Researcher: A histidine near the target's C-terminus sits against the first binding loop of this nanobody. The target is 4-hydroxy-tetrahydrodipicolinate reductase from Geobacillus thermodenitrificans.

Target sequence: MTIRIVIAGPRGRMGREAVALVQRTDHFELAAVIDRRYDGQNLADIDGFAGIDAPIYTDAVRCFTEVKPDVLIDLTTPEVGKRHAELALRYGVRPVIGTTGFTPEDIERLTELAETNEIGAIIAPNFAVGAVLMMKFARMAAKYFTDVEIIELHHDQKLDAPSGTALKTAQLIAEVRPSKKQGHPDEKETLAGARGAAYDGIPIHSVRLPGFVAHQEVIFGGEGQTLTIRHDSLDRRSFMSGVKLAVETVMHLHTLVYGLEHILE

Starting nanobody, numbered sequentially rather than by an antibody scheme: EVQLVESGGGLVQAGGSLRLSCAASGSLFSFFRMRWYRQAPGKQRELVASIMSVDMIFYVDSVKGRFTISRDNAENTLYLQMNSLKPEDTAVYYCWDTEKKDLRPRYWGQGTQVTVSS

Co-folded model of the target and the binder:
């Protein structure tokens, strides 16, 4: 069964990767794109998209009503992604959204909309399947290793610390291990922050350097051994396996899923 | 079949606190979307709080700042800490869980009565 897909923002960095994903996936069809420019033109006529036949719409509602796609992929911006998620659901299109900025109130409202219309939605701040598996494996390991530290490493343009992935990893670990303070009870930070930030007693260390993309180690310590679980995103293509999985999975959902961890087995 | 059992309800004076618990029999919780609902006499069941992850927790406005939803995966238990209780909070409280495999709403508990006197 072929999944008919609309991509919002095809000319963006992530949008180009999503277009390429659809083109190389036999059971995906690029039914249309949504772009702020070039209404009524074909994507094949846009520089960098030669040979890729898809109509361009500037209006999402008109796109959804005329094209009637199965799935919308939106990896653009927080405000656009939020608006497109709601519009897609109202018009029977399953949103796969990779933007940030959704509040709990937004998610509950969109969940109600998805459930009322009995269609799926996936909103995930991270589509790297390896990163999601690292978090699931870390949760499993935390049942057997209660001492753990997280090191996350990102490019030097990242504005927040710790990363969402690191914080989520710590939250998942805390679900299965008792809260504890790690390290010697009398230890002293001679430079403030040397032991990292703490989430429920789990140290998180944030590295920011040019040359990195997105990397994380979860290091467990035990008697006579250590266990390290590491994921490295080398470029934007690392997200496309998660986008593909999300598109495939959302076809069988009847509610909103926030985060990919809940669709991996 | 999974059965959810709420406990911790009771009679309390306005301004008081209660902690509701919900345990699952026959299976672990999904650890996906879990909720507390309540139903006052003659009214429809309404959402009180929803937890999808520790970083995605929703509360209805009438309970924000007073109620806290949480879960303890080691104890396979969902909690609702209710502080600063008001007579308007009087209801039967139900926990709710999602079926893990298809993420459909599946499981209602039997409910636990909370009565807040003035």
């Amino acid at each position: 069964m072929t999944i008919r897909i609309v991509i919002a923002g095809p000319r963006g960095r992530m949008g180009r990767e999503a277009v390429a994903l659809v083109q190389r996936t036999d059971h995906f069809e690029l039914a249309a794109v949504i772009d702020r420019r070039y209404d009524g033109q074909n994507l094949a006529d846009i520089d960098g998209f030669a040979g890729i036949d898809a109509p361009i719409y500037t209006d999402a509602v008109r796109c959804f009503t005329e094209v009637k796609p199965d799935v919308l992929i939106d990896l653009t911006t927080p405000e656009v992604g939020k608006r497109h998620a709601e519009l897609a659901l109202r018009y029977g299109v399953r949103p796969v959204i990779g933007t940030t900025g959704f509040t709990p109130e937004d998610i509950e409202r969109l969940t109600e909309l998805a459930e009322t219309n009995e269609i799926g939605a996936i909103i995930a701040p991270n589509f790297a399947v390896g990163a999601v598996l690292m978090m699931k494996f870390a949760r499993m390991a935390a049942k057997y290793f209660t001492d753990v530290e997280i090191i996350e490493l990102h490019h030097d343009q990242k504005l927040d610390a710790p990363s969402g992935t690191a914080l989520k990893t710590a939250q998942l670990i805390a679900e299965v291990r008792p809260s504890k303070k790690q390290g010697h009870p009398d230890e002293k930070e001679t430079l403030a922050g040397a032991r990292g930030a703490a989430y429920d007693g789990i140290p998180i260390h944030s590295v920011r350097l040019p040359g990195f993309v997105a990397h994380q180690e979860v290091i467990f310590g035990g008697e006579g051994q250590t266990l390290t679980i590491r994921h490295d995103s080398l470029d934007r293509r690392s997200f496309m396996s998660g986008v593909k999985l999300a598109v495939e999975t959302v076809m069988h959902l009847h509610t909103l899923v926030y985060g990919l961890e809940h669709i991996l087995e | 079949e999974v059965q959810l059992v709420e406990s911790g309800g009771g009679l309390v004076q306005a301004g008081g606190s209660l902690r509701l618990s919900c345990a699952a029999s026959g299976s672990l919780f999904s650890f996906f979307r879990m909720r507390w609902y309540r139903q006052a006499p003659g009214k429809q069941r309404e959402l009180v709080a929803s937890i999808m992850s520790v970083d995605m927790i929703f509360y209805v406005d009438s309970v924000k700042g007073r109620f806290t939803i949480s879960r303890d995966n080691a104890e396979n238990t969902l909690y609702l800490q209710m502080n600063s209780l008001k007579p308007e909070d009087t209801a039967v409280y139900y926990c709710w869980d999602t079926e893990k495999k298809d993420l459909r709403p599946r499981y209602w508990g039997q409910g636990t009565q909370v009565t807040v006197s003035s």

Modeller: That histidine is H262. All structures here are computer models, and every effect on binding is predicted from their interfaces, not measured. Each design is compared with its parent, the best design so far.

Researcher: In CDR1, binder R33 forms a salt bridge with target E115 and hydrogen bonds with T255 and the L256 backbone. Binder M34 has no stable contact. What do R33I and M34L do?

Modeller: The design underperforms badly in silico, and no reliable pose emerges. Losing arginine's polar network is a plausible cause, though M34L may contribute.

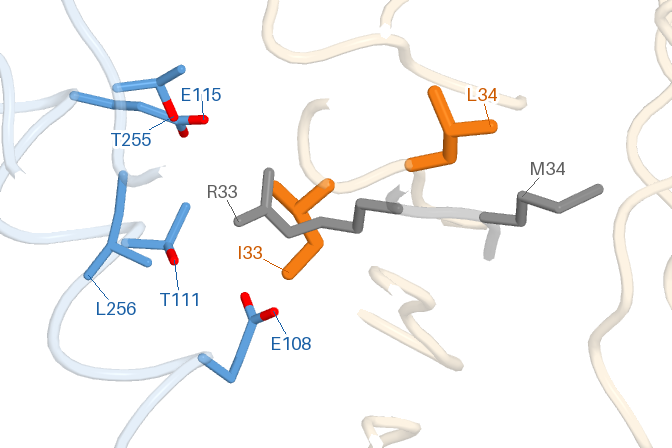
R33I and M34L near target E115, T255 and L256, with old side chains gray, new ones orange and target residues blue. Only one of the repeated predictions is pictured each time, with dashes for its possible hydrogen bonds; the discussion ignores those that don't recur across predictions.

Researcher: What about S50D with F58I, in CDR2? S50 grazes target E108, while F58 rests on target P104, E105 and E108.

Modeller: This pair underperforms by a wide margin. I58 trades target E105 for I107, D50 finds no partner, and binder R35 loses its salt bridge to target E108. An added acid probably suits this acidic helix poorly.

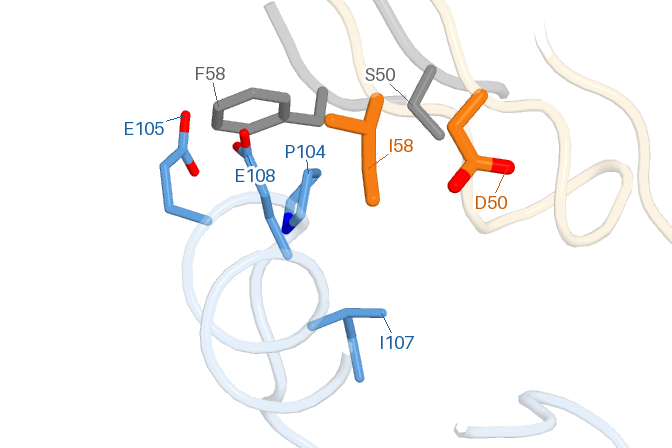
S50D and F58I with target P104, E105, I107 and E108.

Researcher: Binder V54 touches target Q171, and binder M56 lies against target P104, I107 and Y258. How do V54G and M56F fare?

Modeller: They underperform the parent. F56 keeps methionine's partners and adds target T103, but G54 loses its contact and binder M52 leaves target Y258. The ring may not make up for that lost packing.

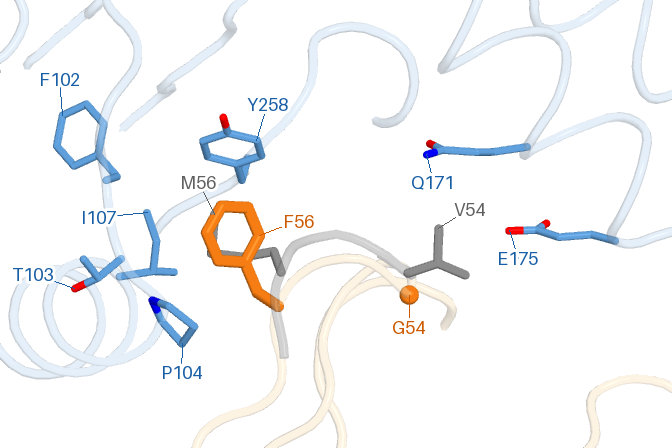
V54G and M56F with target T103, P104, I107, Q171 and Y258.

Researcher: And F32L with K100W? F32 sits on target V257 and H262, whereas K100, in CDR3, has no regular partner.

Modeller: This design outperforms in silico and becomes the parent. L32 keeps both contacts, while W100 lies against target T249, L253 and I263 and hydrogen-bonds to the H262 backbone. Covering that largely nonpolar patch may outweigh binder R104 losing target H254, although neither substitution is tested alone.

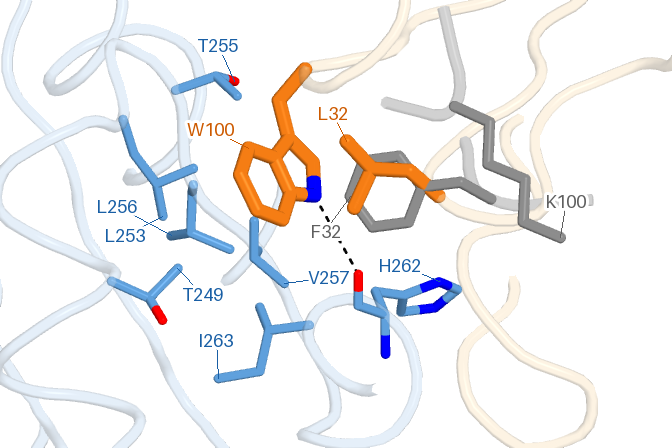
F32L and K100W with target T249, L253, V257, H262 and I263.

Researcher: Binder D55 pairs with the charge of target K168, and binder F58 covers target P104, E105 and E108. What follows from D55G and F58Y?

Modeller: The result underperforms heavily. Y58 keeps the same neighbours, but the K168 salt bridge disappears, and binder R33 shifts from target E115 and T255 to E108 and T111. Those disrupted pairings may explain it.

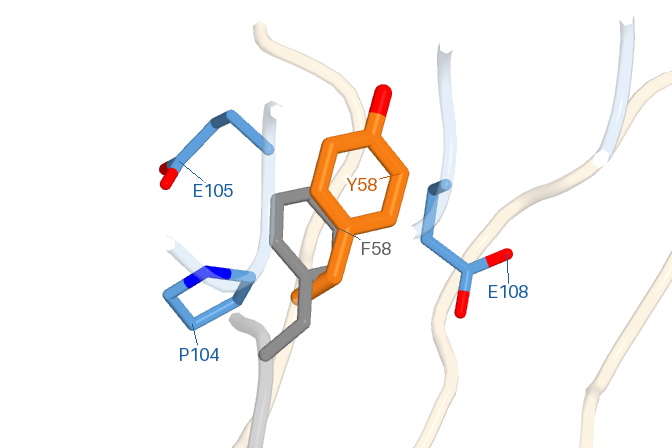
F58Y with target P104, E105 and E108.

Researcher: Suppose F58Y comes with R33I instead, changing that same ring and the arginine that holds target E115, T255 and L256?

Modeller: That underperforms in silico. Y58 again keeps its neighbours, while I33 settles on target V257 and H262, which binder L32 vacates. Nonpolar packing seems a poor replacement for arginine's polar bonds.

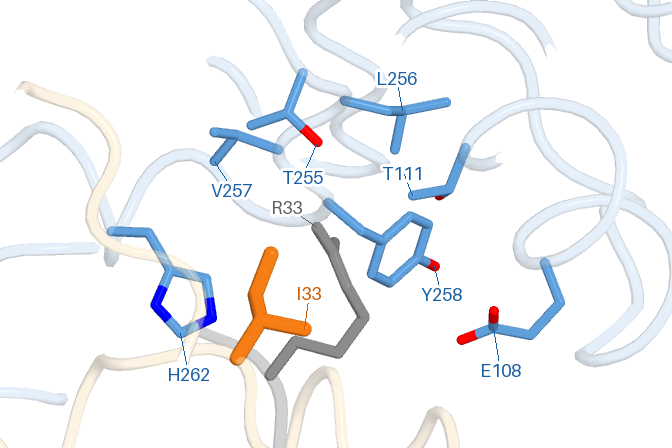
R33I with target T255, L256, V257 and H262.

Researcher: How about Y59H and W100R? Y59 has no persistent contact, and W100 touches target T249, L253, H262 and I263.

Modeller: The parent far outperforms this design. Neither new residue holds on to the target, which suggests that the tryptophan's packing matters, though an effect of Y59H cannot be excluded.

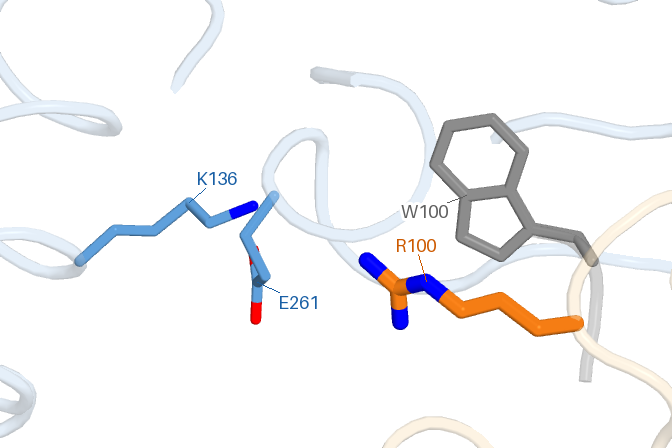
W100R with target K136 and E261, the old binder laid onto the new pose.

Researcher: Binder L32 contacts target V257 and H262, and binder S53 hydrogen-bonds to target K168. What happens with L32T and S53M?

Modeller: Together they underperform sharply. T32 only brushes H262, and M53 rests on target E261 without serine's hydrogen bond. Either loss could be responsible.

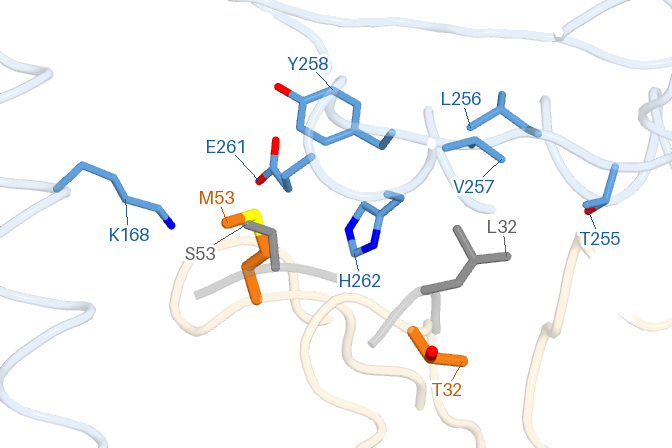
L32T and S53M with target K168, V257, E261 and H262.

Researcher: What of M52H and L103S? M52 leans on target I107, while binder L103 has no lasting contact.

Modeller: The pair outperforms in silico, and both are carried forward. H52 retains I107, hydrogen-bonds to target E108 and bonds through its backbone to target H262. Binder S53 gains a bond to target E261, although W100 loses target I263. Binder S103 has no partner, so the added polar bonds are the likelier explanation, but the two substitutions are not separated.

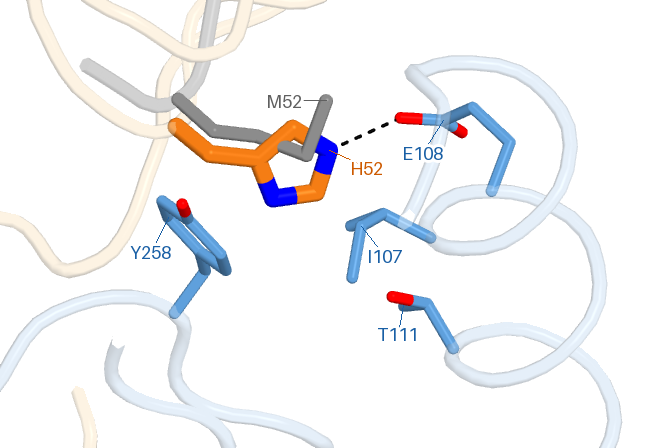
M52H with target I107, E108, T111 and Y258.

Researcher: Binder S53 now bonds to target K168 and E261 and touches Y258, while binder I57 skims target P104. Where do S53G and I57M lead?

Modeller: To a design that greatly underperforms. M57 still skims P104, and G53 merely grazes target H262. Binder H52, V54 and D55 each lose a contact too, so the serine may help organize the loop.

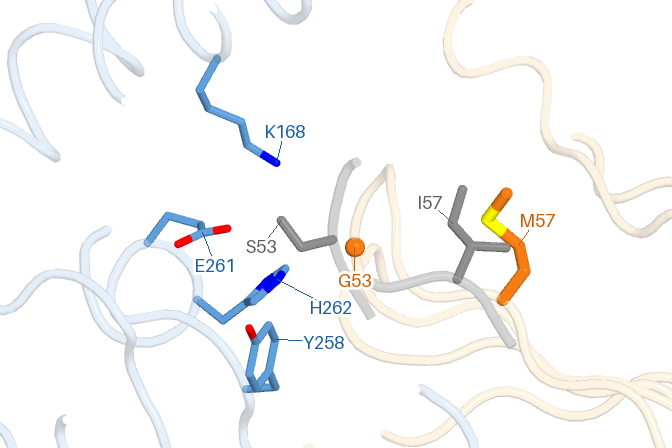
S53G and I57M with target K168, Y258, E261 and H262.

Researcher: And S50Q with D55E? In this parent, S50 hydrogen-bonds to target E108, and D55 forms its salt bridge with target K168.

Modeller: In silico, they underperform severely. E55 preserves the bridge, but Q50 makes only glancing contact. Binder R35 and H52 lose their bonds to E108, and S53 its bond to K168. Longer side chains probably crowd these polar networks.

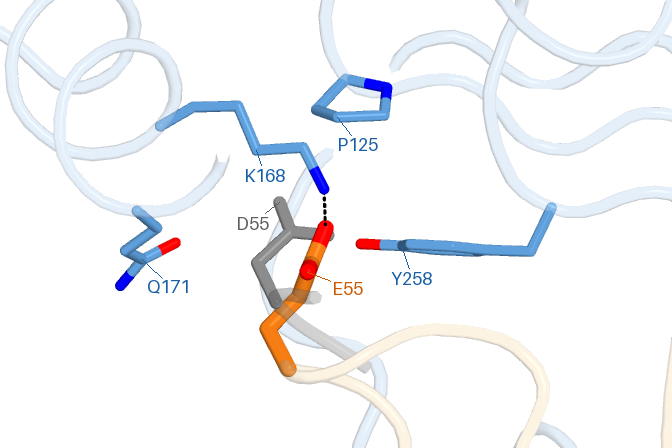
D55E with target P125, K168, Q171 and Y258.

Researcher: Binder F31 bonds through its backbone to target H262, and F58 still covers target P104, E105 and E108. How do F31W and F58K compare?

Modeller: They underperform by a long way. K58 gains a salt bridge to E105, but W31 scarcely reaches H262, and binder N73 loses its hydrogen bond to target E175. The new charge pair apparently cannot offset the lost ring and bonds.

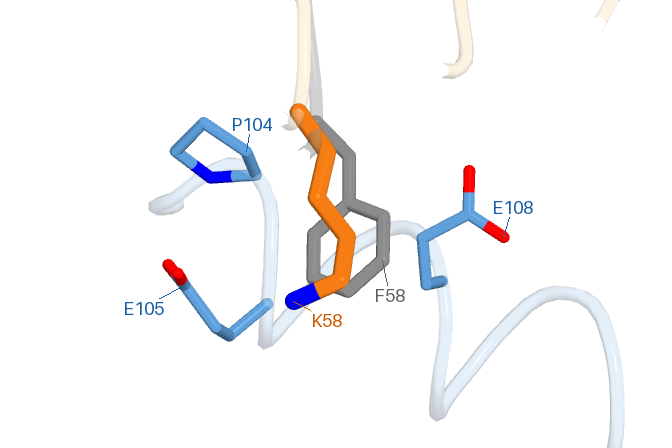
F58K with target P104, E105 and E108.

Researcher: What if F58K replaces that ring alongside L32Q, at the leucine touching target V257 and H262?

Modeller: This design underperforms drastically, with no trustworthy pose from which to read contacts. Putting polar side chains at two packing positions is a possible cause.

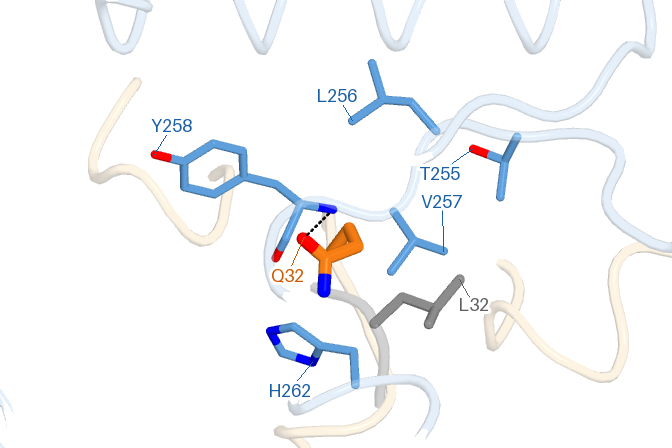
L32Q with target V257, Y258 and H262.

Researcher: Binder I57 only brushes target P104, and Y59 has no consistent partner. What do I57L and Y59W bring?

Modeller: The design roughly ties in silico, so the parent stays. L57 still brushes P104 and W59 remains unengaged, probably because both lie outside the core interface. Elsewhere, binder K101 gains a salt bridge to target E265, while N73 loses its bond to target E175.

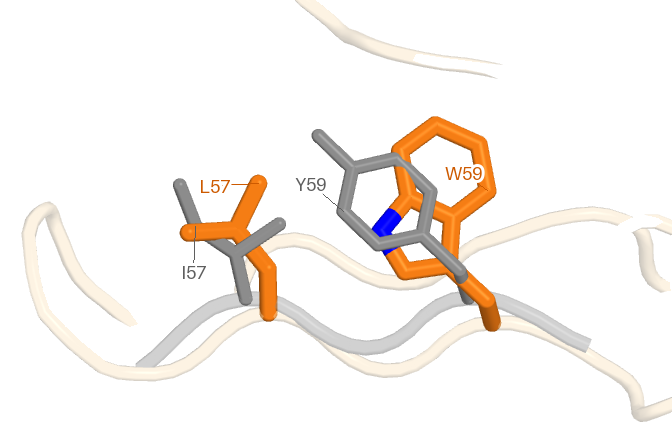
I57L and Y59W, with no target residue close enough to draw.

Researcher: Consider R33G and F58W. The arginine holds target E115, T255 and L256, and the phenylalanine meets target P104, E105 and E108.

Modeller: That combination strongly underperforms. W58 keeps the same partners, but G33 has none. Binder R35 picks up E115, which seems insufficient to replace the missing network.

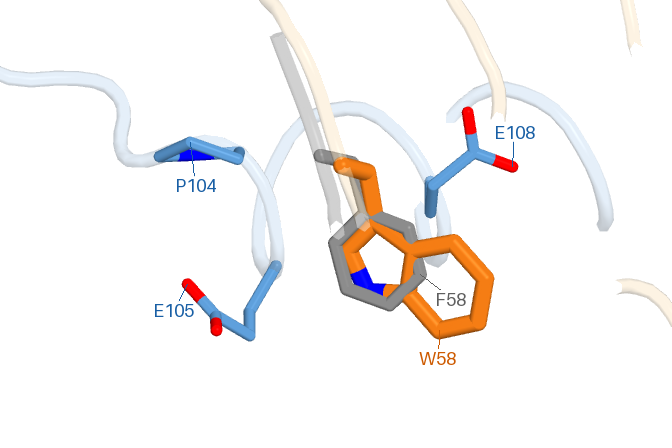
F58W with target P104, E105 and E108.

Researcher: And H52S with D55Y? H52 engages target I107, E108 and H262, and D55 pairs with target K168.

Modeller: The parent outperforms it by far, and no dependable pose is found. Serine may be too short to span histidine's contacts, and tyrosine lacks the charge that complements K168.

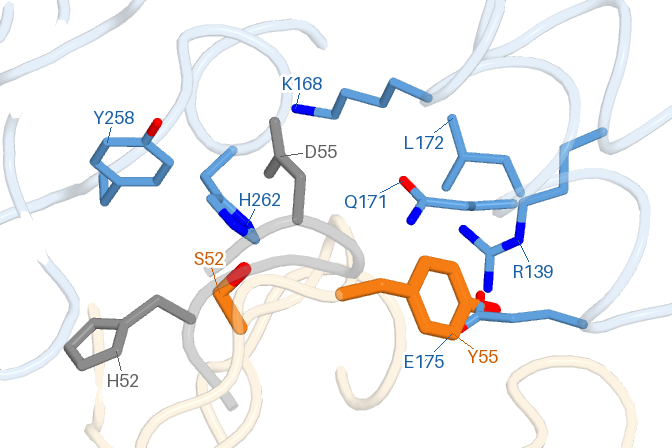
H52S and D55Y laid onto the earlier design's pose, with target K168, Q171, Y258 and H262.

Researcher: Which design is best overall?

Modeller: The one carrying F32L, M52H, K100W and L103S. It far outperforms the starting nanobody in silico, with a confidently predicted interface.

Its sequence is: EVQLVESGGGLVQAGGSLRLSCAASGSLFSFLRMRWYRQAPGKQRELVASIHSVDMIFYVDSVKGRFTISRDNAENTLYLQMNSLKPEDTAVYYCWDTEWKDSRPRYWGQGTQVTVSS

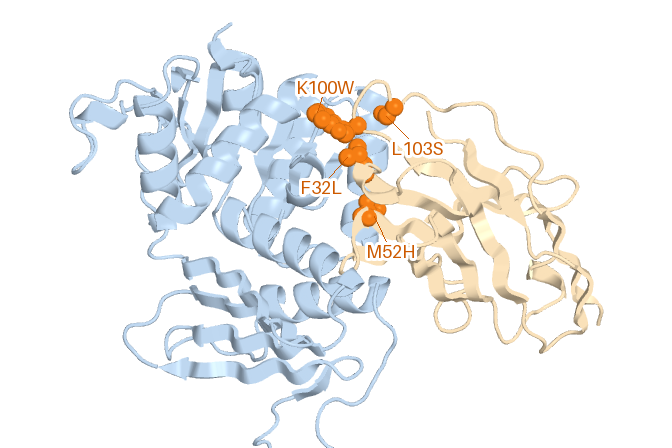
The whole final complex, target pale blue and binder pale orange, with side chains that differ from the start as orange spheres.

Researcher: What does this target want from a binder?

Modeller: The substitutions come in pairs, so individual preferences are inferred. The predictions favor nonpolar packing at three places: binder L32 on target V257 and H262, binder W100 on target T249 and L253, and binder M56 and F58 around target P104.

They also favor closely fitted polar partners. Binder R33 meets target E115, while binder R35, S50 and H52 converge on target E108. The short binder residues S53 and D55 engage target K168, and framework K64 and R71 pair with target E105 and E175, respectively.

Binder positions 57 and 59 appear to tolerate similar side chains. The predictions argue against removing R33, putting glycine at binder positions 53 to 55, making position 32 polar or position 100 charged, and placing an acid or a longer side chain at position 50.